# Tuning a minibinder against polynucleotide kinase

The target is polynucleotide kinase from Enterobacterales.

Target sequence: MQPLVICTIDGVLSDNTNRFHLMKEGSIIEYNERHERDEAIIASIRMLKGFQRTGCDILIVDDRPAEYMEQTESWLKEYGVFFDYLYLPSPKQSGRSFKMKAVKEHLNENGGQIIAVLCTERQDEHDFRNHPHRPTVYTVSRGAM

Starting minibinder: NEEIKALRIKLNQELKALERELREAGKLNEHVFNELKRKYMEEFRERAKAAKSEEEIREIYEEVAGEAREVILEAARAQ

Co-folded model of the target and the binder:
Amino acid sequence: MQPLVICTIDGVLSDNTNRFHLMKEGSIIEYNERHERDEAIIASIRMLKGFQRTGCDILIVDDRPAEYMEQTESWLKEYGVFFDYLYLPSPKQSGRSFKMKAVKEHLNENGGQIIAVLCTERQDEHDFRNHPHRPTVYTVSRGAM
Amino acid sequence: NEEIKALRIKLNQELKALERELREAGKLNEHVFNELKRKYMEEFRERAKAAKSEEEIREIYEEVAGEAREVILEAARAQ
């Protein structure tokens, strides 16, 4: 049994608040392209590093399109986020259920026990709180600006 | 299938143990180790998926695990 921590990116490791208007306007391409300018959320990153250093596998999963995989990896490395797995959706995989499907497939192939989840979206919080592994769910909330 | 899963779990455990050993010895470069571990975990997955028998999967495991250990230890020594 290998302890596993799940962590999403937007709003958890990276501050995407200055991009929210692009989502509302339907400017999804520009929204995604601006991710490299996000500030890091240092408290979340320090928490994740603590889990990593105590022997947990780190699984990062997000709805950001897989075409941004290299830029995402570079951003994570720049801020010292070490991870064992990174899952981003291809166009075929895109959708509201991607994160839970990716985690399910990961567990089927690799095993593991989810002990903690760092997330921000209400659907993710709900889904992980109901997961059979009973992880502790840490929901990141940033004040409204 | 099940043999690939079992050996993938075993490889991950061995590499985590190596990480712990290097950290305790003060020889761990976390960036380098993290990149190498992901590389060899992926190499095992890709080669094992293409294998035609469980014997071939076990041979691939031994090759990948041995190479990963050698490369990681050499990188640690170079630090």

All structures and binding changes described here are computational predictions, not experimental observations.

## Along the binder's first helix

The first variant is K16->T. Binder K16 forms salt bridges with target D57 and D84, rests against D57 and hydrogen bonds to the backbone of C56. Predicted binding is far weaker, so the starting design remains the incumbent, the best design so far and the base for the next mutation. The model cannot place the variant reliably, probably because short, neutral threonine offers neither the reach nor the charge to engage the aspartates.

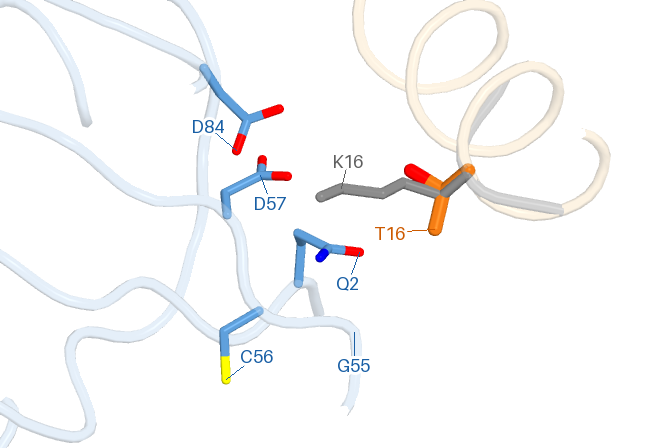
K16->T overlaid on the incumbent's pose near target C56, D57 and D84, with the old side chain gray, the new one orange and target residues blue. Dashes in these pictures mark polar contacts in a single prediction; the discussion ignores those that don't recur across predictions.

R8->Y replaces an arginine that hydrogen bonds to target N110 and lies against it. This variant is much less likely to bind, by the model. No dependable pose emerges, and a large, rigid ring may fit poorly where flexible arginine can adapt.

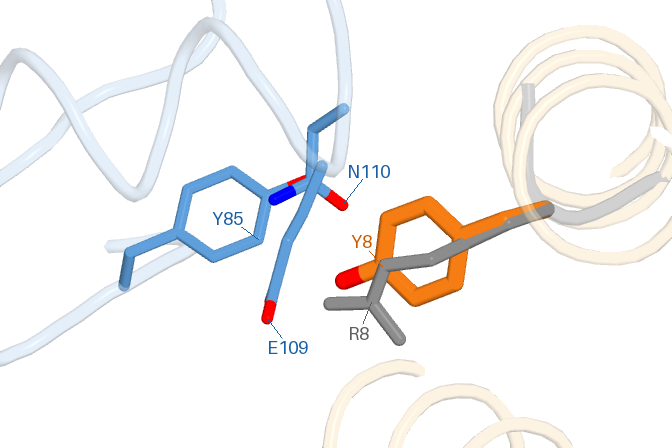
R8->Y overlaid on the incumbent's pose near target Y85, E109 and N110.

R8->H puts a smaller ring at the same contact with target N110. Predicted binding is about the same, and the incumbent stays. Histidine keeps a hydrogen bond to N110, which may be why it is tolerated, while binder R38 loses its bond to the backbone of target F83.

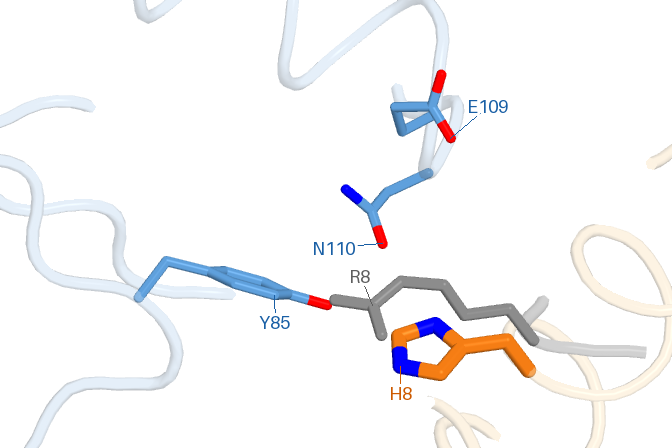
R8->H beside target Y85, E109 and N110.

K5->R alters a lysine that only grazes target L107, N108, E109 and G111. The result is a poorer predicted binder, with an uncertain placement. Keeping the positive charge is apparently not enough, though such faint contacts do not explain why.

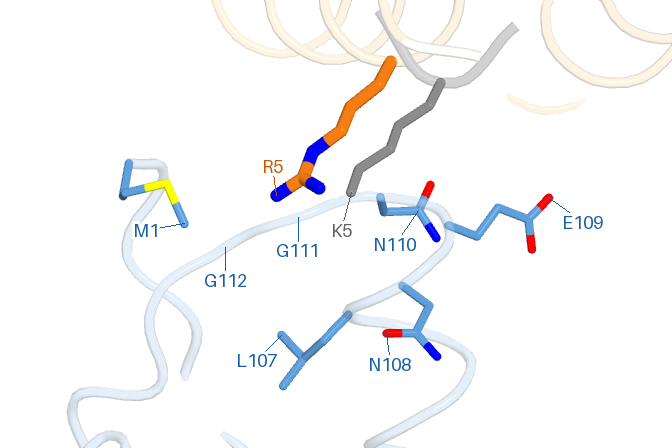
K5->R beside the target stretch from L107 to G112.

## The contacts with target F83 and N110

On the binder's second helix, R38->F replaces an arginine that touches target F83 and D84 and hydrogen bonds to the F83 backbone. The mutation is expected to reduce affinity sharply. The model settles on no clear complex, and the bulky nonpolar ring may be awkward beside the backbone and charged D84.

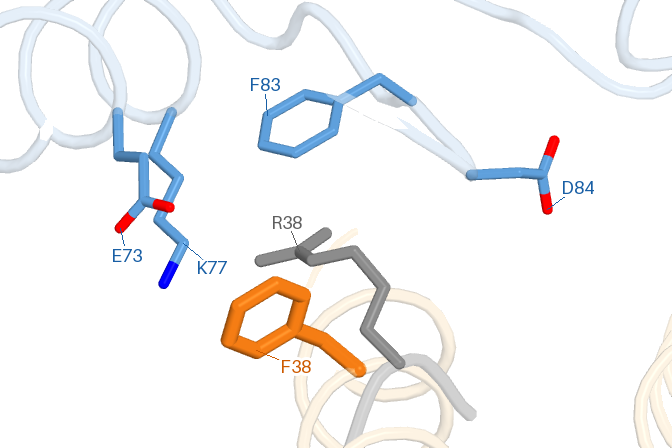
R38->F among target E73, K77, F83 and D84.

Back on the first helix, I9->R changes an isoleucine that sits against target N110. The variant is predicted to bind worse. Its contacts cannot be assigned with confidence, but a compact hydrophobic side chain may suit this spot better than a long, charged one.

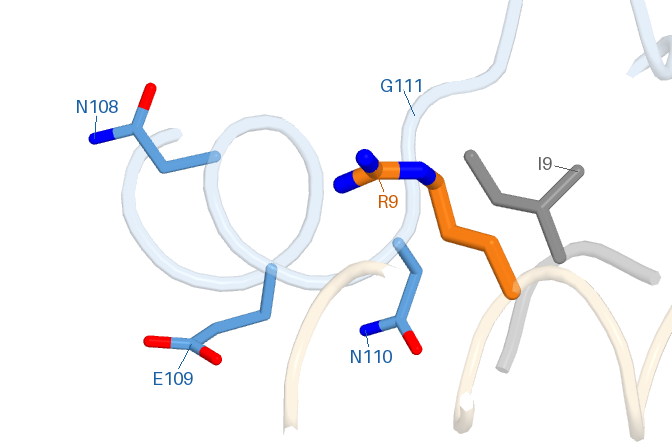
I9->R near target N108, E109, N110 and G111.

R38->E reverses the charge of the arginine lying against target F83 and D84. Predicted binding is weaker. No reliable pose is found, and repulsion between the glutamate and D84 is a plausible cause.

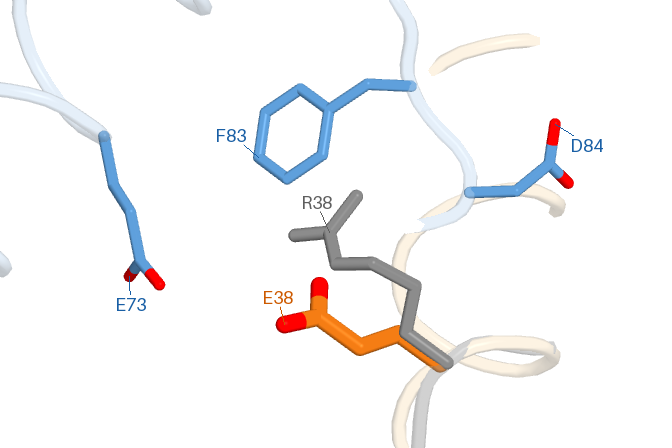
R38->E overlaid on the incumbent's pose near target E73, F83 and D84.

R38->P substitutes proline, which cannot donate the arginine's hydrogen bond to target F83. This variant is about as likely to bind, by the model, and is not adopted. Proline touches target F82, and binder N34 gains a hydrogen bond to target Q52, while binder R8, E30 and H31 lose packing against target N110, F82 and K77, respectively. The gains may offset the losses. Since arginine can be spared, the phenylalanine and glutamate results probably reflect what those residues introduce.

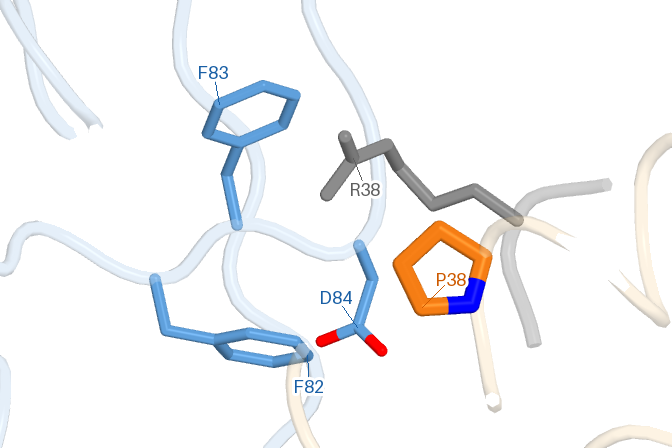
R38->P beside target F82, F83 and D84.

## The first helix opposite target E109 and D57

K5->V puts a short, branched residue in place of the lysine that skims target L107 to E109 and G111. It is a much poorer predicted binder. The pose is unresolved; lost charge and valine's low preference for helices could both contribute.

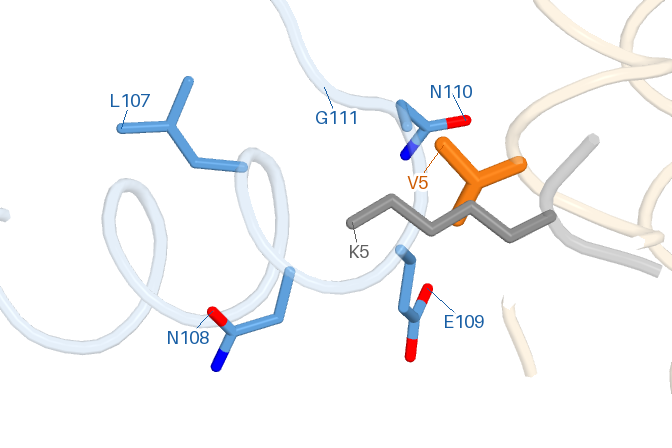
K5->V near the target stretch from L107 to G111.

K16->Q keeps a fairly long, polar side chain where lysine pairs with target D57 and D84. It is predicted to bind far worse, and the model finds no convincing arrangement. Together with the threonine result, this suggests that the acidic patch needs a positive charge and that polarity alone will not do.

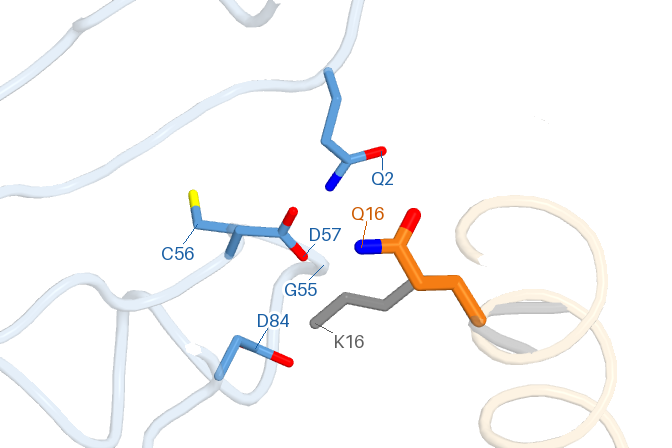
K16->Q overlaid on the incumbent's pose near target C56, D57 and D84.

K5->N brings a small amide to the lysine's glancing contact around target E109. A large reduction in affinity is expected, and the placement is again uncertain. With arginine, valine and asparagine all poorer, lysine's particular blend of charge and shape may matter more than its sparse contacts suggest.

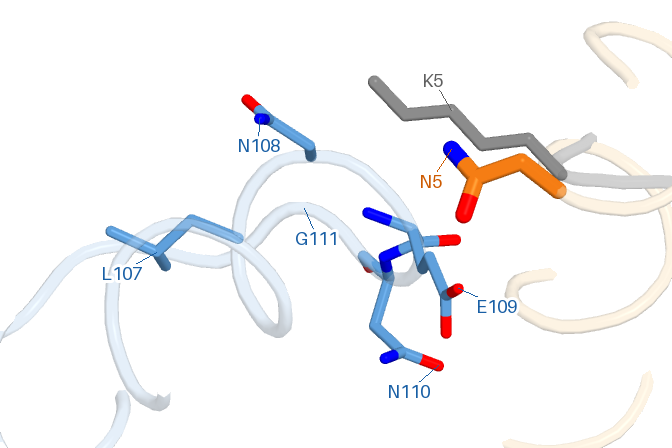
K5->N overlaid on the incumbent's pose near target L107 to G111.

N12->Y enlarges an asparagine that hydrogen bonds to target D57. By the model, this variant is far less likely to bind. There is no trustworthy pose to inspect, but tyrosine may be too long for the space beside D57.

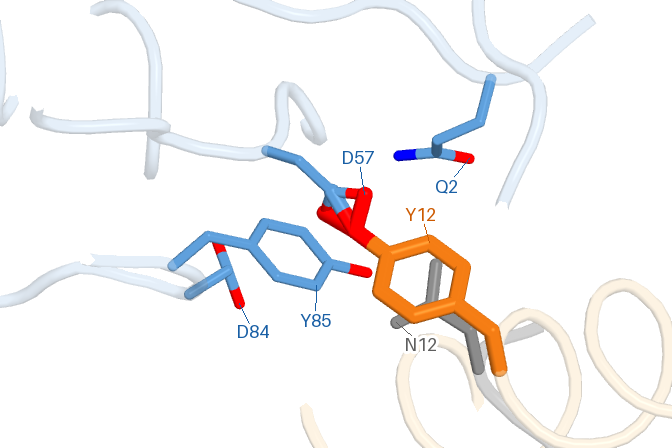
N12->Y among target Q2, D57, D84 and Y85.

N12->H offers a different ring in place of that asparagine and its bond to target D57. Predicted binding is far stronger, and this variant becomes the incumbent. H12 keeps the hydrogen bond and nestles against target D57, D84 and Y85. Binder K16 shifts its packing from D57 to D84, while binder R8 stops packing against target N110 and binder E19 loses its hydrogen bond to target Q52. Histidine seems to add contact surface while staying compact enough to fit where tyrosine may not.

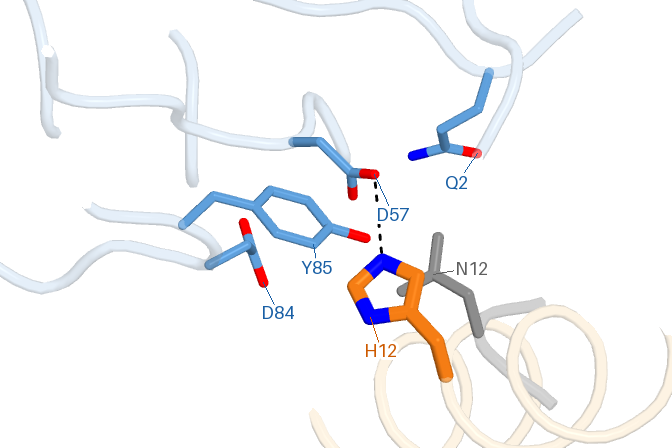
N12->H among target Q2, D57, D84 and Y85.

## The charges at target K77 and E109

With H12 in place, H31->E changes a second-helix histidine that leans on target K77 and F82. Predicted binding is essentially unchanged, so H31 stays. Glutamate preserves both contacts and adds a salt bridge to K77, and binder R23 no longer sits close to the like-charged target R53. The cost of drawing water away from the newly paired charges may cancel these apparent benefits.

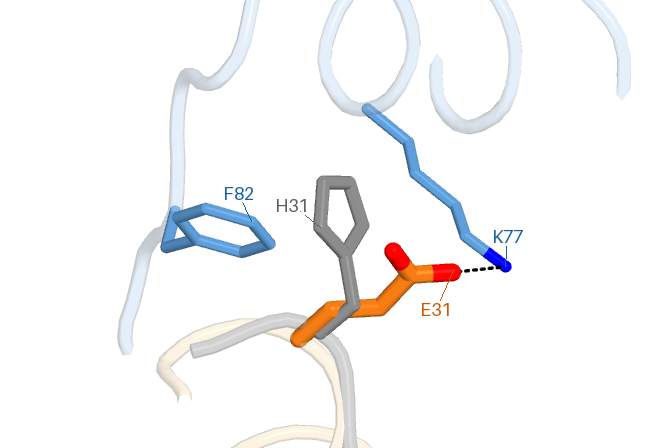
H31->E beside target K77 and F82.

R8->Q replaces an arginine that, in this incumbent, forms a salt bridge with target E109 and hydrogen bonds to its backbone and to N110. The variant is predicted to bind much worse and has no well-defined pose. Losing the E109 interactions may be responsible. Histidine is tolerated in the starting design, however, where that salt bridge is absent, so any need for charge may depend on context.

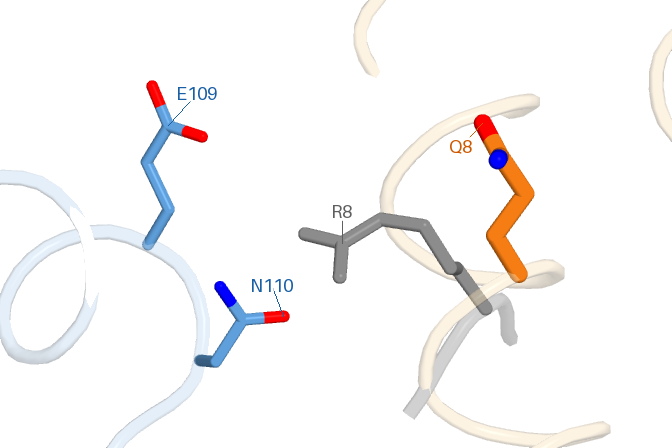
R8->Q beside target E109 and N110.

## The second helix opposite target K77 and F82

E35->D shortens an acidic side chain that forms a salt bridge with target K77. The mutation is expected to enhance affinity, and it joins H12 in the incumbent. D35 keeps the bridge, and binder E30 gains one with target K49. The shorter link may seat the helix in a way that lets both pairs form.

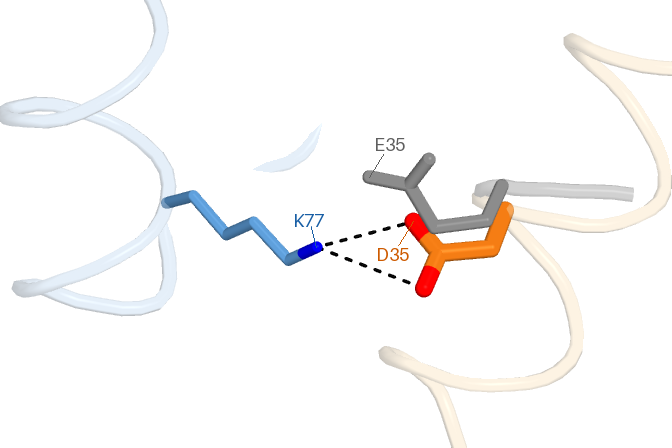
E35->D beside target K77.

N34->Y replaces an asparagine whose only contact in the incumbent is with target F82. This is a better predicted binder, and the mutation is kept. Y34 lies against target Q52, F82 and F83 and hydrogen bonds to Q52, although binder K16 gives up its salt bridge with target D57. Tyrosine probably suits this mixed surface by offering a ring to the phenylalanines and a hydroxyl to the glutamine.

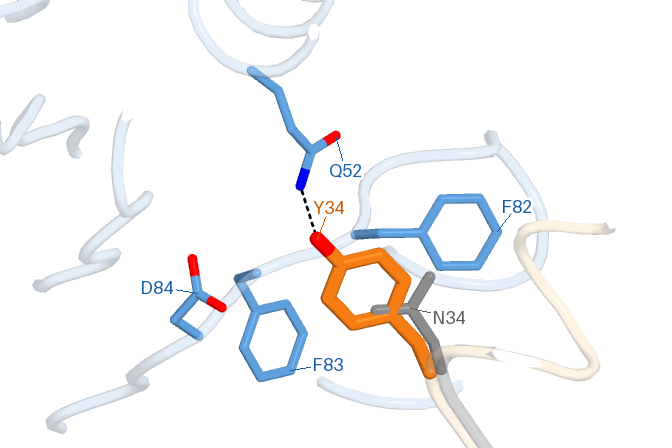
N34->Y among target Q52, F82, F83 and D84.

## The whole interface

The best design carries N12->H/N34->Y/E35->D. It is predicted to bind far better than the starting design, and the model is confident of its interface.

Final minibinder: NEEIKALRIKLHQELKALERELREAGKLNEHVFYDLKRKYMEEFRERAKAAKSEEEIREIYEEVAGEAREVILEAARAQ

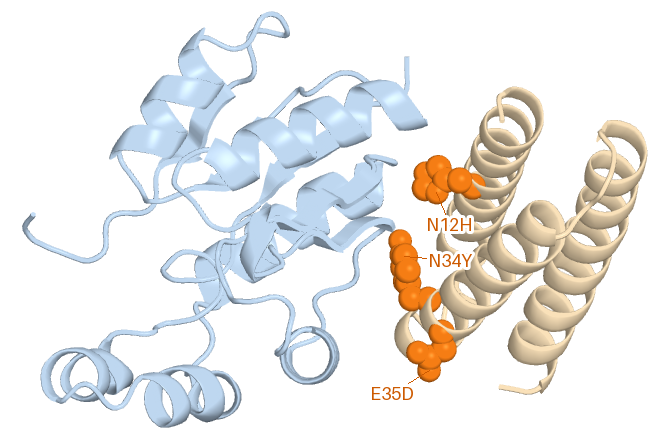
The final complex, with the target pale blue, the binder pale orange and the side chains from N12->H/N34->Y/E35->D as orange spheres.

On the binder's first helix, the predictions favor a compact, hydrogen-bonding histidine at position 12 against target D57, D84 and Y85, and a lysine at 16 reaching target D84 and the C56 backbone. They also favor retaining binder K5 and R8, which both pair with target E109 in the final design, and I9 against target N110.

On the second helix, they favor tyrosine at 34 across target Q52, F82 and F83, and a short acid at 35 facing target K77. Binder E30 and K37, never varied here, add salt bridges to target K49 and D84, respectively. Binder position 31 accepts glutamate and 38 accepts proline, with no predicted gain.

The predictions argue against neutral replacements for binder K16, tyrosine at 8 or 12, glutamine at 8, arginine at 9, and phenylalanine or glutamate at 38. They also disfavor every replacement tried for binder K5, so even a residue that starts with almost no contact should be changed with care.